The target was DsrE, a sulfur reduction protein from Thermosulfurimonas, and the binder was a 117-residue nanobody.

Target sequence: MRVWVVETPEAWDRLKSKLAELPREEKSEVILIKDQGVVRCPRCDPEPFRYLRQFVLDGGRLVICARSLARYGIPETRPPEFFERVPDGEVFLQELRSQGYRVESV

Starting nanobody: EVQLVESGGGLVQTGGSLRLSCTASGSLFDFFRMGWYRQVPGTQYELVAGIFRSGYILYEDSVKGRFTISRDNAKNTLYLQMNSLKPEDTGMYYCAGVRYNKVGKSWGQGTQVTVSS

Modelled complex:
Amino acid sequence: MRVWVVETPEAWDRLKSKLAELPREEKSEVILIKDQGVVRCPRCDPEPFRYLRQFVLDGGRLVICARSLARYGIPETRPPEFFERVPDGEVFLQELRSQGYRVESV
Amino acid sequence: EVQLVESGGGLVQTGGSLRLSCTASGSLFDFFRMGWYRQVPGTQYELVAGIFRSGYILYEDSVKGRFTISRDNAKNTLYLQMNSLKPEDTGMYYCAGVRYNKVGKSWGQGTQVTVSS
């Protein structure tokens, strides 16, 4: 069980490469977008990020930190609806660690 | 702990219809995402249809136009209407959901759907 942490705008390109290589199977992974990672996702159109939509369809969790959105002046409603909002991404990350998730920075 | 209980599976002929139900022990609005998954023995689980708290809906391509996911908040029940059933729709169907601020998915025990040719 893994969580991929997206903390910078540059991490998005690396994330896309990781997702493009994934087999079409049920996913147990979590993608957590926090800190500066959120600035690249305002008004995300599902079409440019179809790998993210497919990841969610395959059972993956795509999570975005509402506190980070607020810090960068991005409305919580701006990301596409298949992004799961959590109030505080760091609190959520600690919960994942407590449940044995391996944390991997992207 | 939230319990999810599926019902409505059964044996049906090709072209037939079934309606699956999933009753939650708590409010459906506690879930960010709920959905129906299916598994053919020896294969991976696949999401068939999902519904987000906002009402946004996603379908797997092979069921789009034939299956309809819906919910009844007063009964805390999620539905899957399955029309134009095909033998390849045969499998164990599970209700599952992701709760706000909780790790992991809540799963039901499943209901069998068998489509005869």

The site on DsrE combined hydrophobic side chains (Val56, Leu57, Phe82, Phe92, Leu96), charged ones (Arg24, Arg53, Arg61, Glu81, Glu84, Glu95) and accessible backbone from Gly59 to Arg61. Numbering is sequential along each chain, not by an antibody scheme.

All structures and binding changes here were computed predictions, not experimental observations. Each variant was compared with the reference, the best design up to that point.

## Variant 1: Asn101Tyr

Asn101, in the binder's CDR3, rested against target Pro87. Asn101Tyr was predicted to be neutral for binding and was not kept. The ring also reached target Val86, apparently to little benefit.

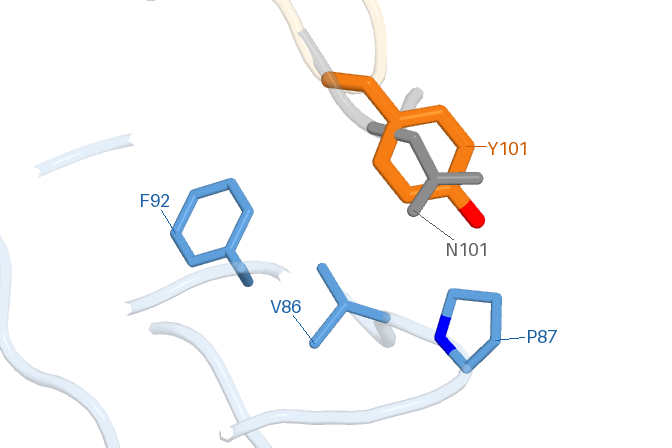
Asn101Tyr beside target Val86, Pro87 and Phe92, with the old side chain gray, the new one orange and target residues blue. The close-ups each come from a single predicted structure, whose polar contacts are dashed; some don't hold up in repeat predictions, and the text doesn't count them.

## Variant 2: Val103Glu/Lys105Tyr

In CDR3, Val103 sat against target Glu95, Leu96, Gln99 and Tyr101, while Lys105 hydrogen-bonded to the target's Gly59 backbone. The variant showed greatly reduced predicted binding. It could not be placed reliably. A carboxylate near Leu96 and Glu95 may have been costly, but either change could have been responsible.

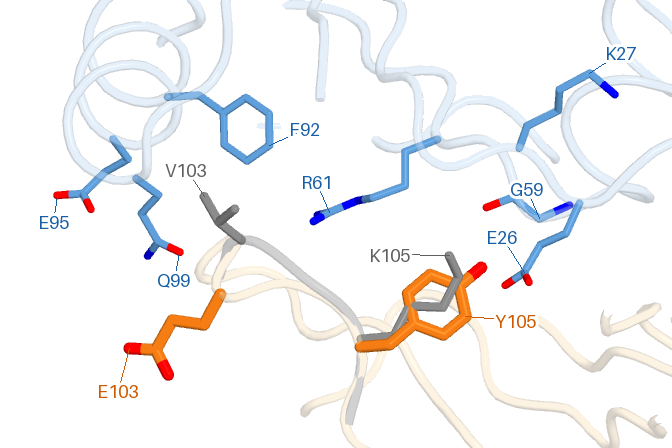
Val103Glu/Lys105Tyr laid onto the earlier pose, near target Gly59, Phe92, Glu95 and Gln99.

## Variant 3: Phe32Gly

Phe32, in CDR1, lay against target Phe83 and Glu84. For predicted binding, Phe32Gly was beneficial, and this variant became the reference. Glycine made no lasting contact, and binder Ser54 lost its hydrogen bond to target Glu81. The contacts did not explain the gain; perhaps the loop settled more easily without the ring.

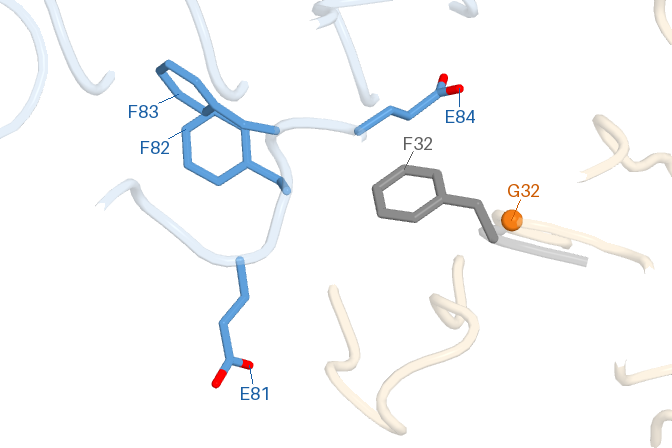
Phe32Gly near target Glu81, Phe82, Phe83 and Glu84.

## Variant 4: Tyr56Phe/Ile57Leu

In CDR2, Tyr56 leaned on target Glu81 and Phe82, while Ile57 had no stable contact. Predicted recognition of the target was intact, and the reference stayed. Phe56 kept both contacts and Leu57 added none, suggesting that the hydroxyl was dispensable.

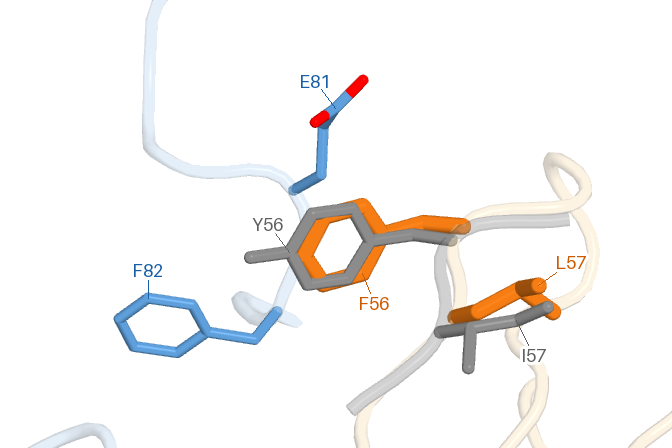
Tyr56Phe/Ile57Leu with target Glu81 and Phe82.

## Variant 5: Lys102Tyr

The backbone of Lys102, in CDR3, hydrogen-bonded to target Arg61. In the model, Lys102Tyr performed far worse than the reference. The bond survived, so the contacts left the loss unexplained.

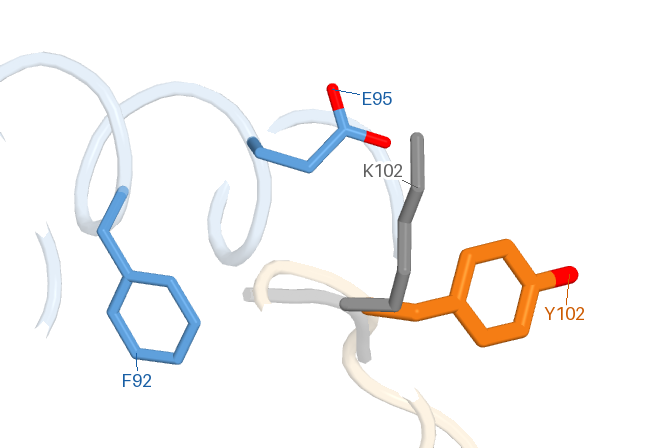
Lys102Tyr near target Phe92 and Glu95.

## Variant 6: Leu58Lys/Lys105Arg

CDR2's Leu58 nestled against target Arg53 and Leu57, and Lys105 bonded to the target's Gly59 backbone. Given both changes, the binder was expected to bind much worse. No dependable pose emerged. Lysine at 58 would bring positive charge to a hydrophobic contact beside Arg53, a plausible but unisolated cause.

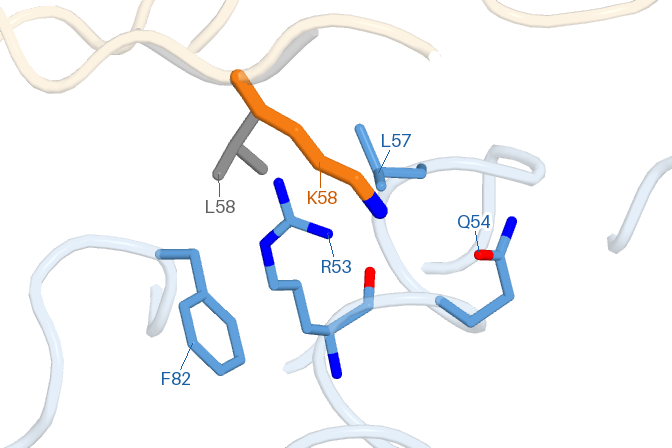
Leu58Lys laid onto the earlier pose, near target Arg53, Leu57 and Phe82.

## Variant 7: Arg33Asn

Arg33, in CDR1, hydrogen-bonded to the backbone of target Val56, Gly59 and Gly60 and formed a salt bridge with Glu84. Arg33Asn was computed to be unfavorable. Asparagine only grazed target Val56 and Leu57, and the binder shifted, pulling its Tyr56 off target Glu81 and Phe82. Arginine's reach and multiple hydrogen-bond donors probably anchored the pose.

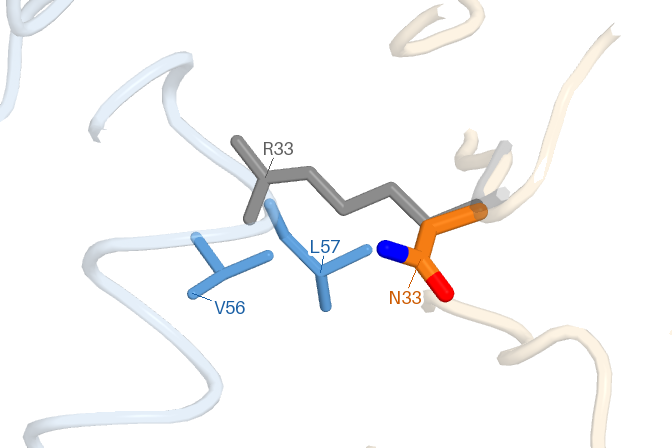
Arg33Asn near target Val56 and Leu57, with the old binder laid onto the new pose.

## Variant 8: Asn101Glu/Gly104Arg

In this reference, Asn101 touched target Val86, and Gly104 brushed target Arg61. The variant showed reduced modelled binding. Glu101 met target Pro87, while Arg104 found no steady partner. The new charges may have cost more than they returned.

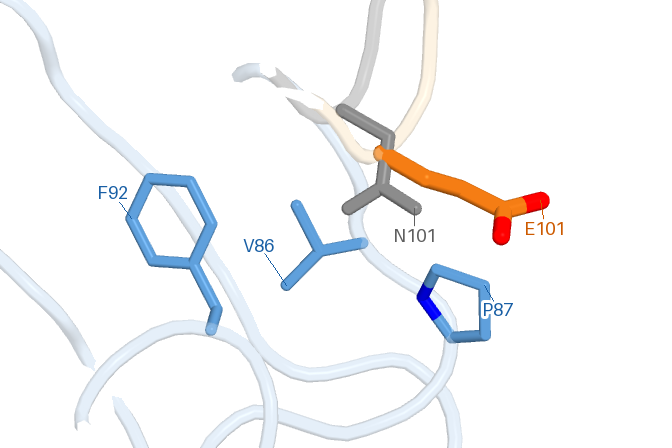
Asn101Glu beside target Val86, Pro87 and Phe92.

## Variant 9: Lys102Phe

Lys102 still bonded through its backbone to target Arg61. For predicted binding, Lys102Phe was very harmful. The bond again persisted. As with tyrosine, an aromatic ring seemed ill-suited to this version of the loop.

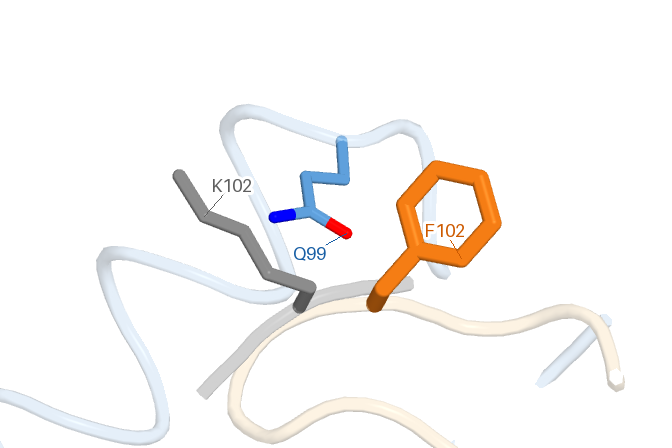
Lys102Phe near target Gln99, with the old binder laid onto the new pose.

## Variant 10: Tyr56Phe/Val103Pro

Tyr56 contacted target Glu81 and Phe82, and Val103 contacted target Phe92, Leu96, Gln99 and Tyr101. Predicted recognition was better, and both changes entered the reference. Phe56 held the same partners, while Pro103 lay against target Glu95, Leu96 and Gln99. Proline may have stiffened CDR3 while staying compact and nonpolar. Variant 4's neutral result pointed toward it, though it was never tested alone.

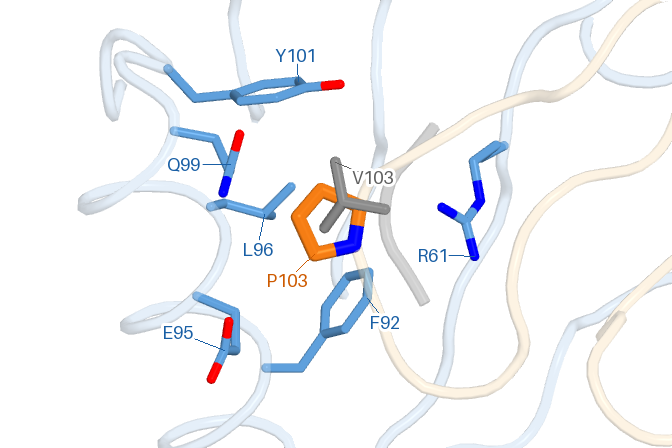
Val103Pro among target Phe92, Glu95, Leu96, Gln99 and Tyr101.

## Variant 11: Asn101Tyr/Lys102Tyr

Asn101 touched target Val86 and Pro87, beside Lys102's backbone bond to target Arg61. The variant was predicted to perform far worse than the reference. The new Tyr101 reached target Pro87, Val91 and Phe92, and Tyr102 kept the bond. However, binder Leu47 and Tyr59 lost backbone hydrogen bonds to target Leu57 and Arg53, suggesting that the rings disturbed the wider fit.

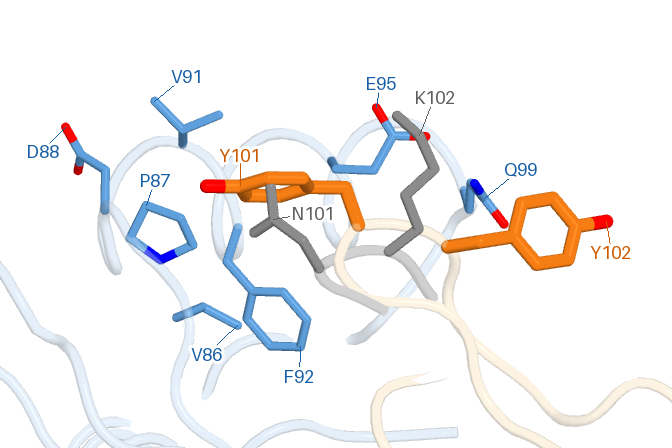
Asn101Tyr/Lys102Tyr near target Pro87, Val91, Phe92 and Glu95.

## Variant 12: Phe56Asn/Tyr100Ile

Phe56 covered target Glu81 and Phe82, whereas CDR3's Tyr100 only skimmed target Arg85 and Pro87. With these changes, the binder was expected to bind much worse. Its placement became uncertain. Losing the ring against Phe82 was a plausible cause, though Tyr100Ile could have contributed.

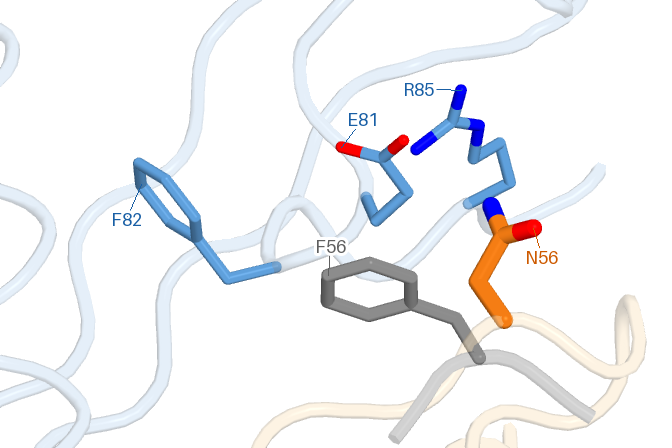
Phe56Asn near target Glu81, Phe82 and Arg85.

## Variant 13: Arg33Tyr/Tyr100Arg

Arg33 bonded to the backbone of target Gly59 and Gly60, and Tyr100 lay lightly on target Arg85 and Pro87. The pair was computed to be strongly unfavorable. No trustworthy pose was found. Tyrosine probably could not reproduce arginine's bonds, and Arg100 may have repelled Arg85.

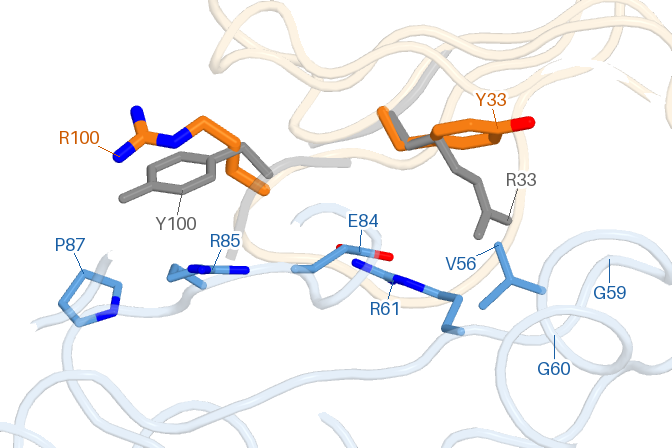
Arg33Tyr/Tyr100Arg laid onto the earlier pose, near target Gly59, Gly60, Arg85 and Pro87.

## Variant 14: Arg33Gln/Tyr100Leu

The same two residues were changed, Arg33 at the target's glycine backbone and Tyr100 near target Arg85 and Pro87. The variant showed sharply reduced predicted binding. Gln33 scarcely reached target Val56, and Leu100 held no contact. This again fitted an anchoring role for Arg33, without clearing Tyr100Leu.

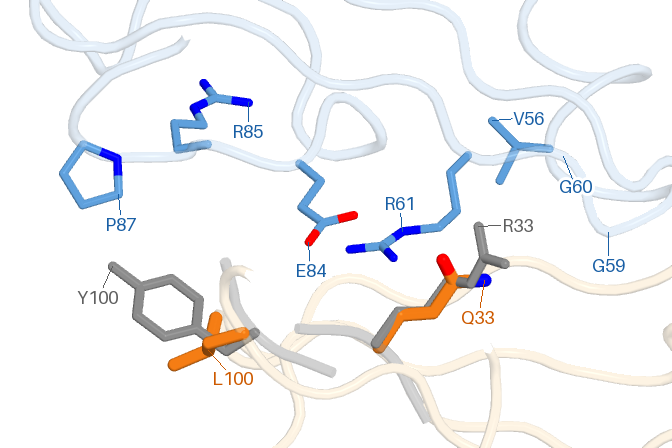
Arg33Gln/Tyr100Leu near target Val56, Gly59, Gly60, Arg85 and Pro87.

## Variant 15: Val98Asp/Lys102Tyr

Both CDR3 residues met target Arg61, Val98 by packing and Lys102 through its backbone. For modelled binding, the pair was beneficial and became the reference. Both contacts remained, and framework Gln44 and Tyr45 made new hydrogen bonds to target Arg24. Aspartate may have complemented Arg61's charge, although no salt bridge appeared. Since Tyr102 had fared badly in earlier variants, its effect seemed to depend on its neighbors.

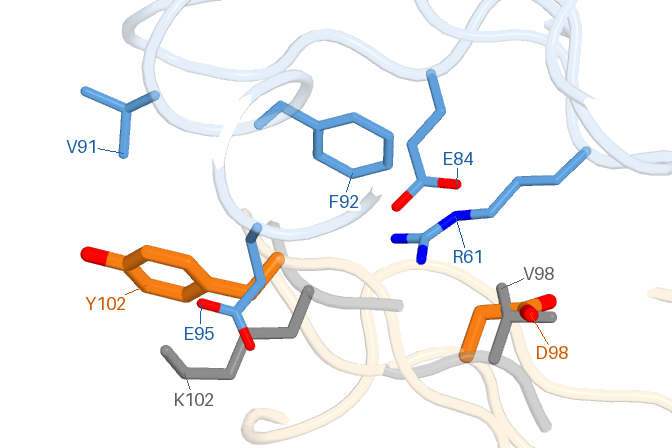
Val98Asp/Lys102Tyr near target Arg61, Glu84, Phe92 and Glu95.

## Variant 16: Asp98His/Tyr102Gln

Asp98 lay against target Arg61, to which Tyr102's backbone bonded. Predicted recognition was poorer. Both replacements preserved these contacts, but the framework's new bonds to target Arg24 disappeared. Losing the negative charge, the ring or both may have altered how the binder sat.

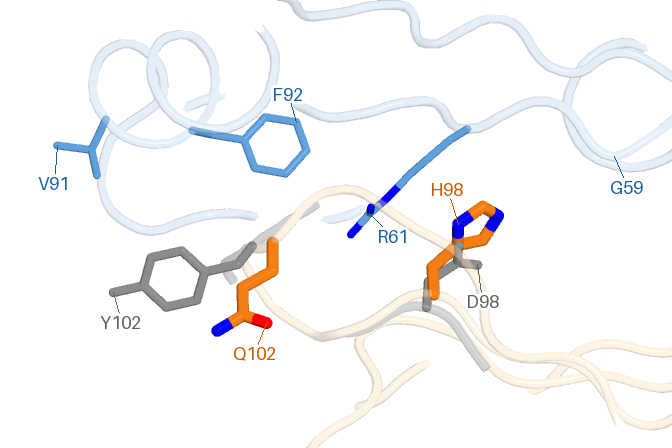
Asp98His/Tyr102Gln near target Gly59, Arg61, Val91 and Phe92.

## Variant 17: Tyr59Trp/Pro103Arg

In CDR2, Tyr59's backbone bonded to target Arg53, while Pro103 sat against target Phe92, Glu95 and Leu96. In the model, the variant performed far worse than the reference. Trp59 kept its bond, but Arg103 touched only target Gln99, and the pose moved. A long, charged side chain probably suited that largely hydrophobic patch poorly, though tryptophan may have shared the blame.

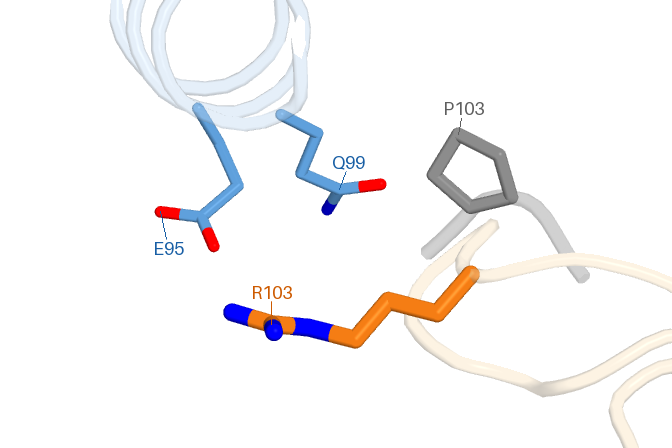
Pro103Arg near target Glu95 and Gln99, with the old binder laid onto the new pose.

## Variant 18: Phe56Ala/Gly104Ala

Phe56 rested on target Glu81 and Phe82, and Gly104 grazed target Arg61 and Gln99. Given two alanines, the binder was expected to bind much worse. Ala56 no longer reached Phe82, Ala104 still brushed Arg61, and framework bonds to target Arg24 were lost. The missing ring offered one explanation, and lost flexibility at 104 another.

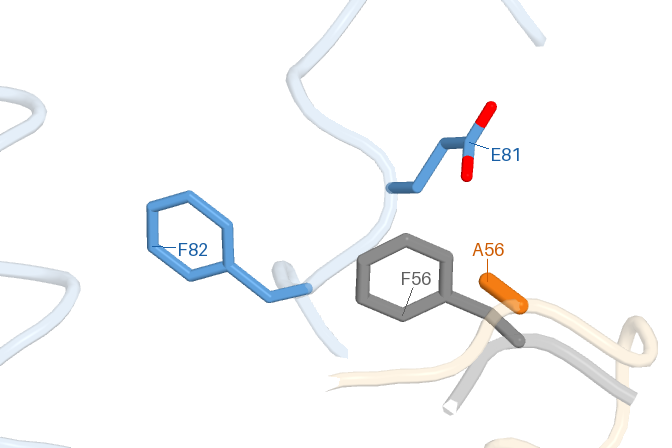
Phe56Ala beside target Glu81 and Phe82.

## Variant 19: Phe52Ile/Leu58Ala

In CDR2, Phe52 met target Phe82, and Leu58 met target Arg53, Val56 and Leu57. The pair was predicted to be highly unfavorable. The binder had no reliable placement, probably because shrinking both side chains removed too much hydrophobic packing.

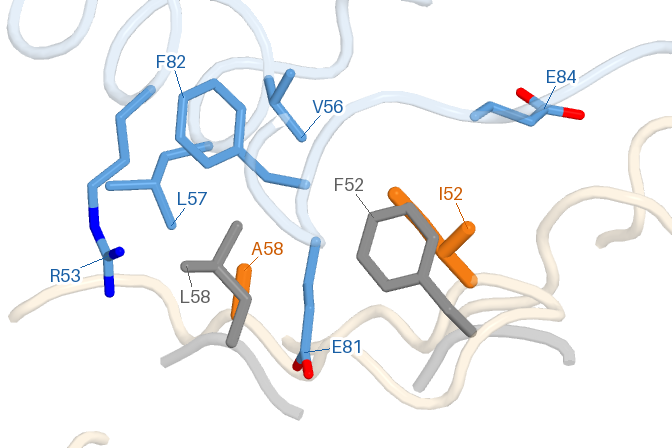
Phe52Ile/Leu58Ala near target Arg53, Val56, Leu57 and Phe82.

## What the target favored

The best design was variant 15, carrying Phe32Gly/Tyr56Phe/Val98Asp/Lys102Tyr/Val103Pro. It had a confidently modelled interface and far better predicted binding than the starting nanobody.

Final sequence: EVQLVESGGGLVQTGGSLRLSCTASGSLFDFGRMGWYRQVPGTQYELVAGIFRSGFILYEDSVKGRFTISRDNAKNTLYLQMNSLKPEDTGMYYCAGDRYNYPGKSWGQGTQVTVSS

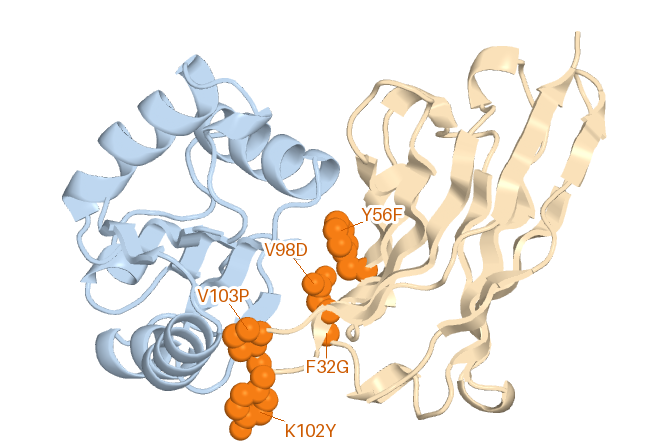
The final complex, with the target pale blue, the binder pale orange and the changed side chains as orange spheres.

The predictions favored arginine at binder position 33 to reach the target's Gly60 backbone, aromatic rings at 52 and 56 against target Phe82, and leucine at 58 against target Val56 and Leu57. In CDR3, they favored compact, nonpolar proline at 103 against target Phe92 and Leu96, with Asp98 and Tyr102 together at target Arg61. Glycine was preferred to phenylalanine at 32. Binder Gln44, Tyr45, Leu47 and Asp61 added framework contacts but were never varied.

The predictions argued against replacing Arg33, shrinking the CDR2 hydrophobic residues, placing charge at 58 or 103, replacing Gly104, and putting a ring at 102 while 98 remained valine. Apart from those on Arg33 and position 102, these cautions rested on paired changes, so each position's share remained an inference.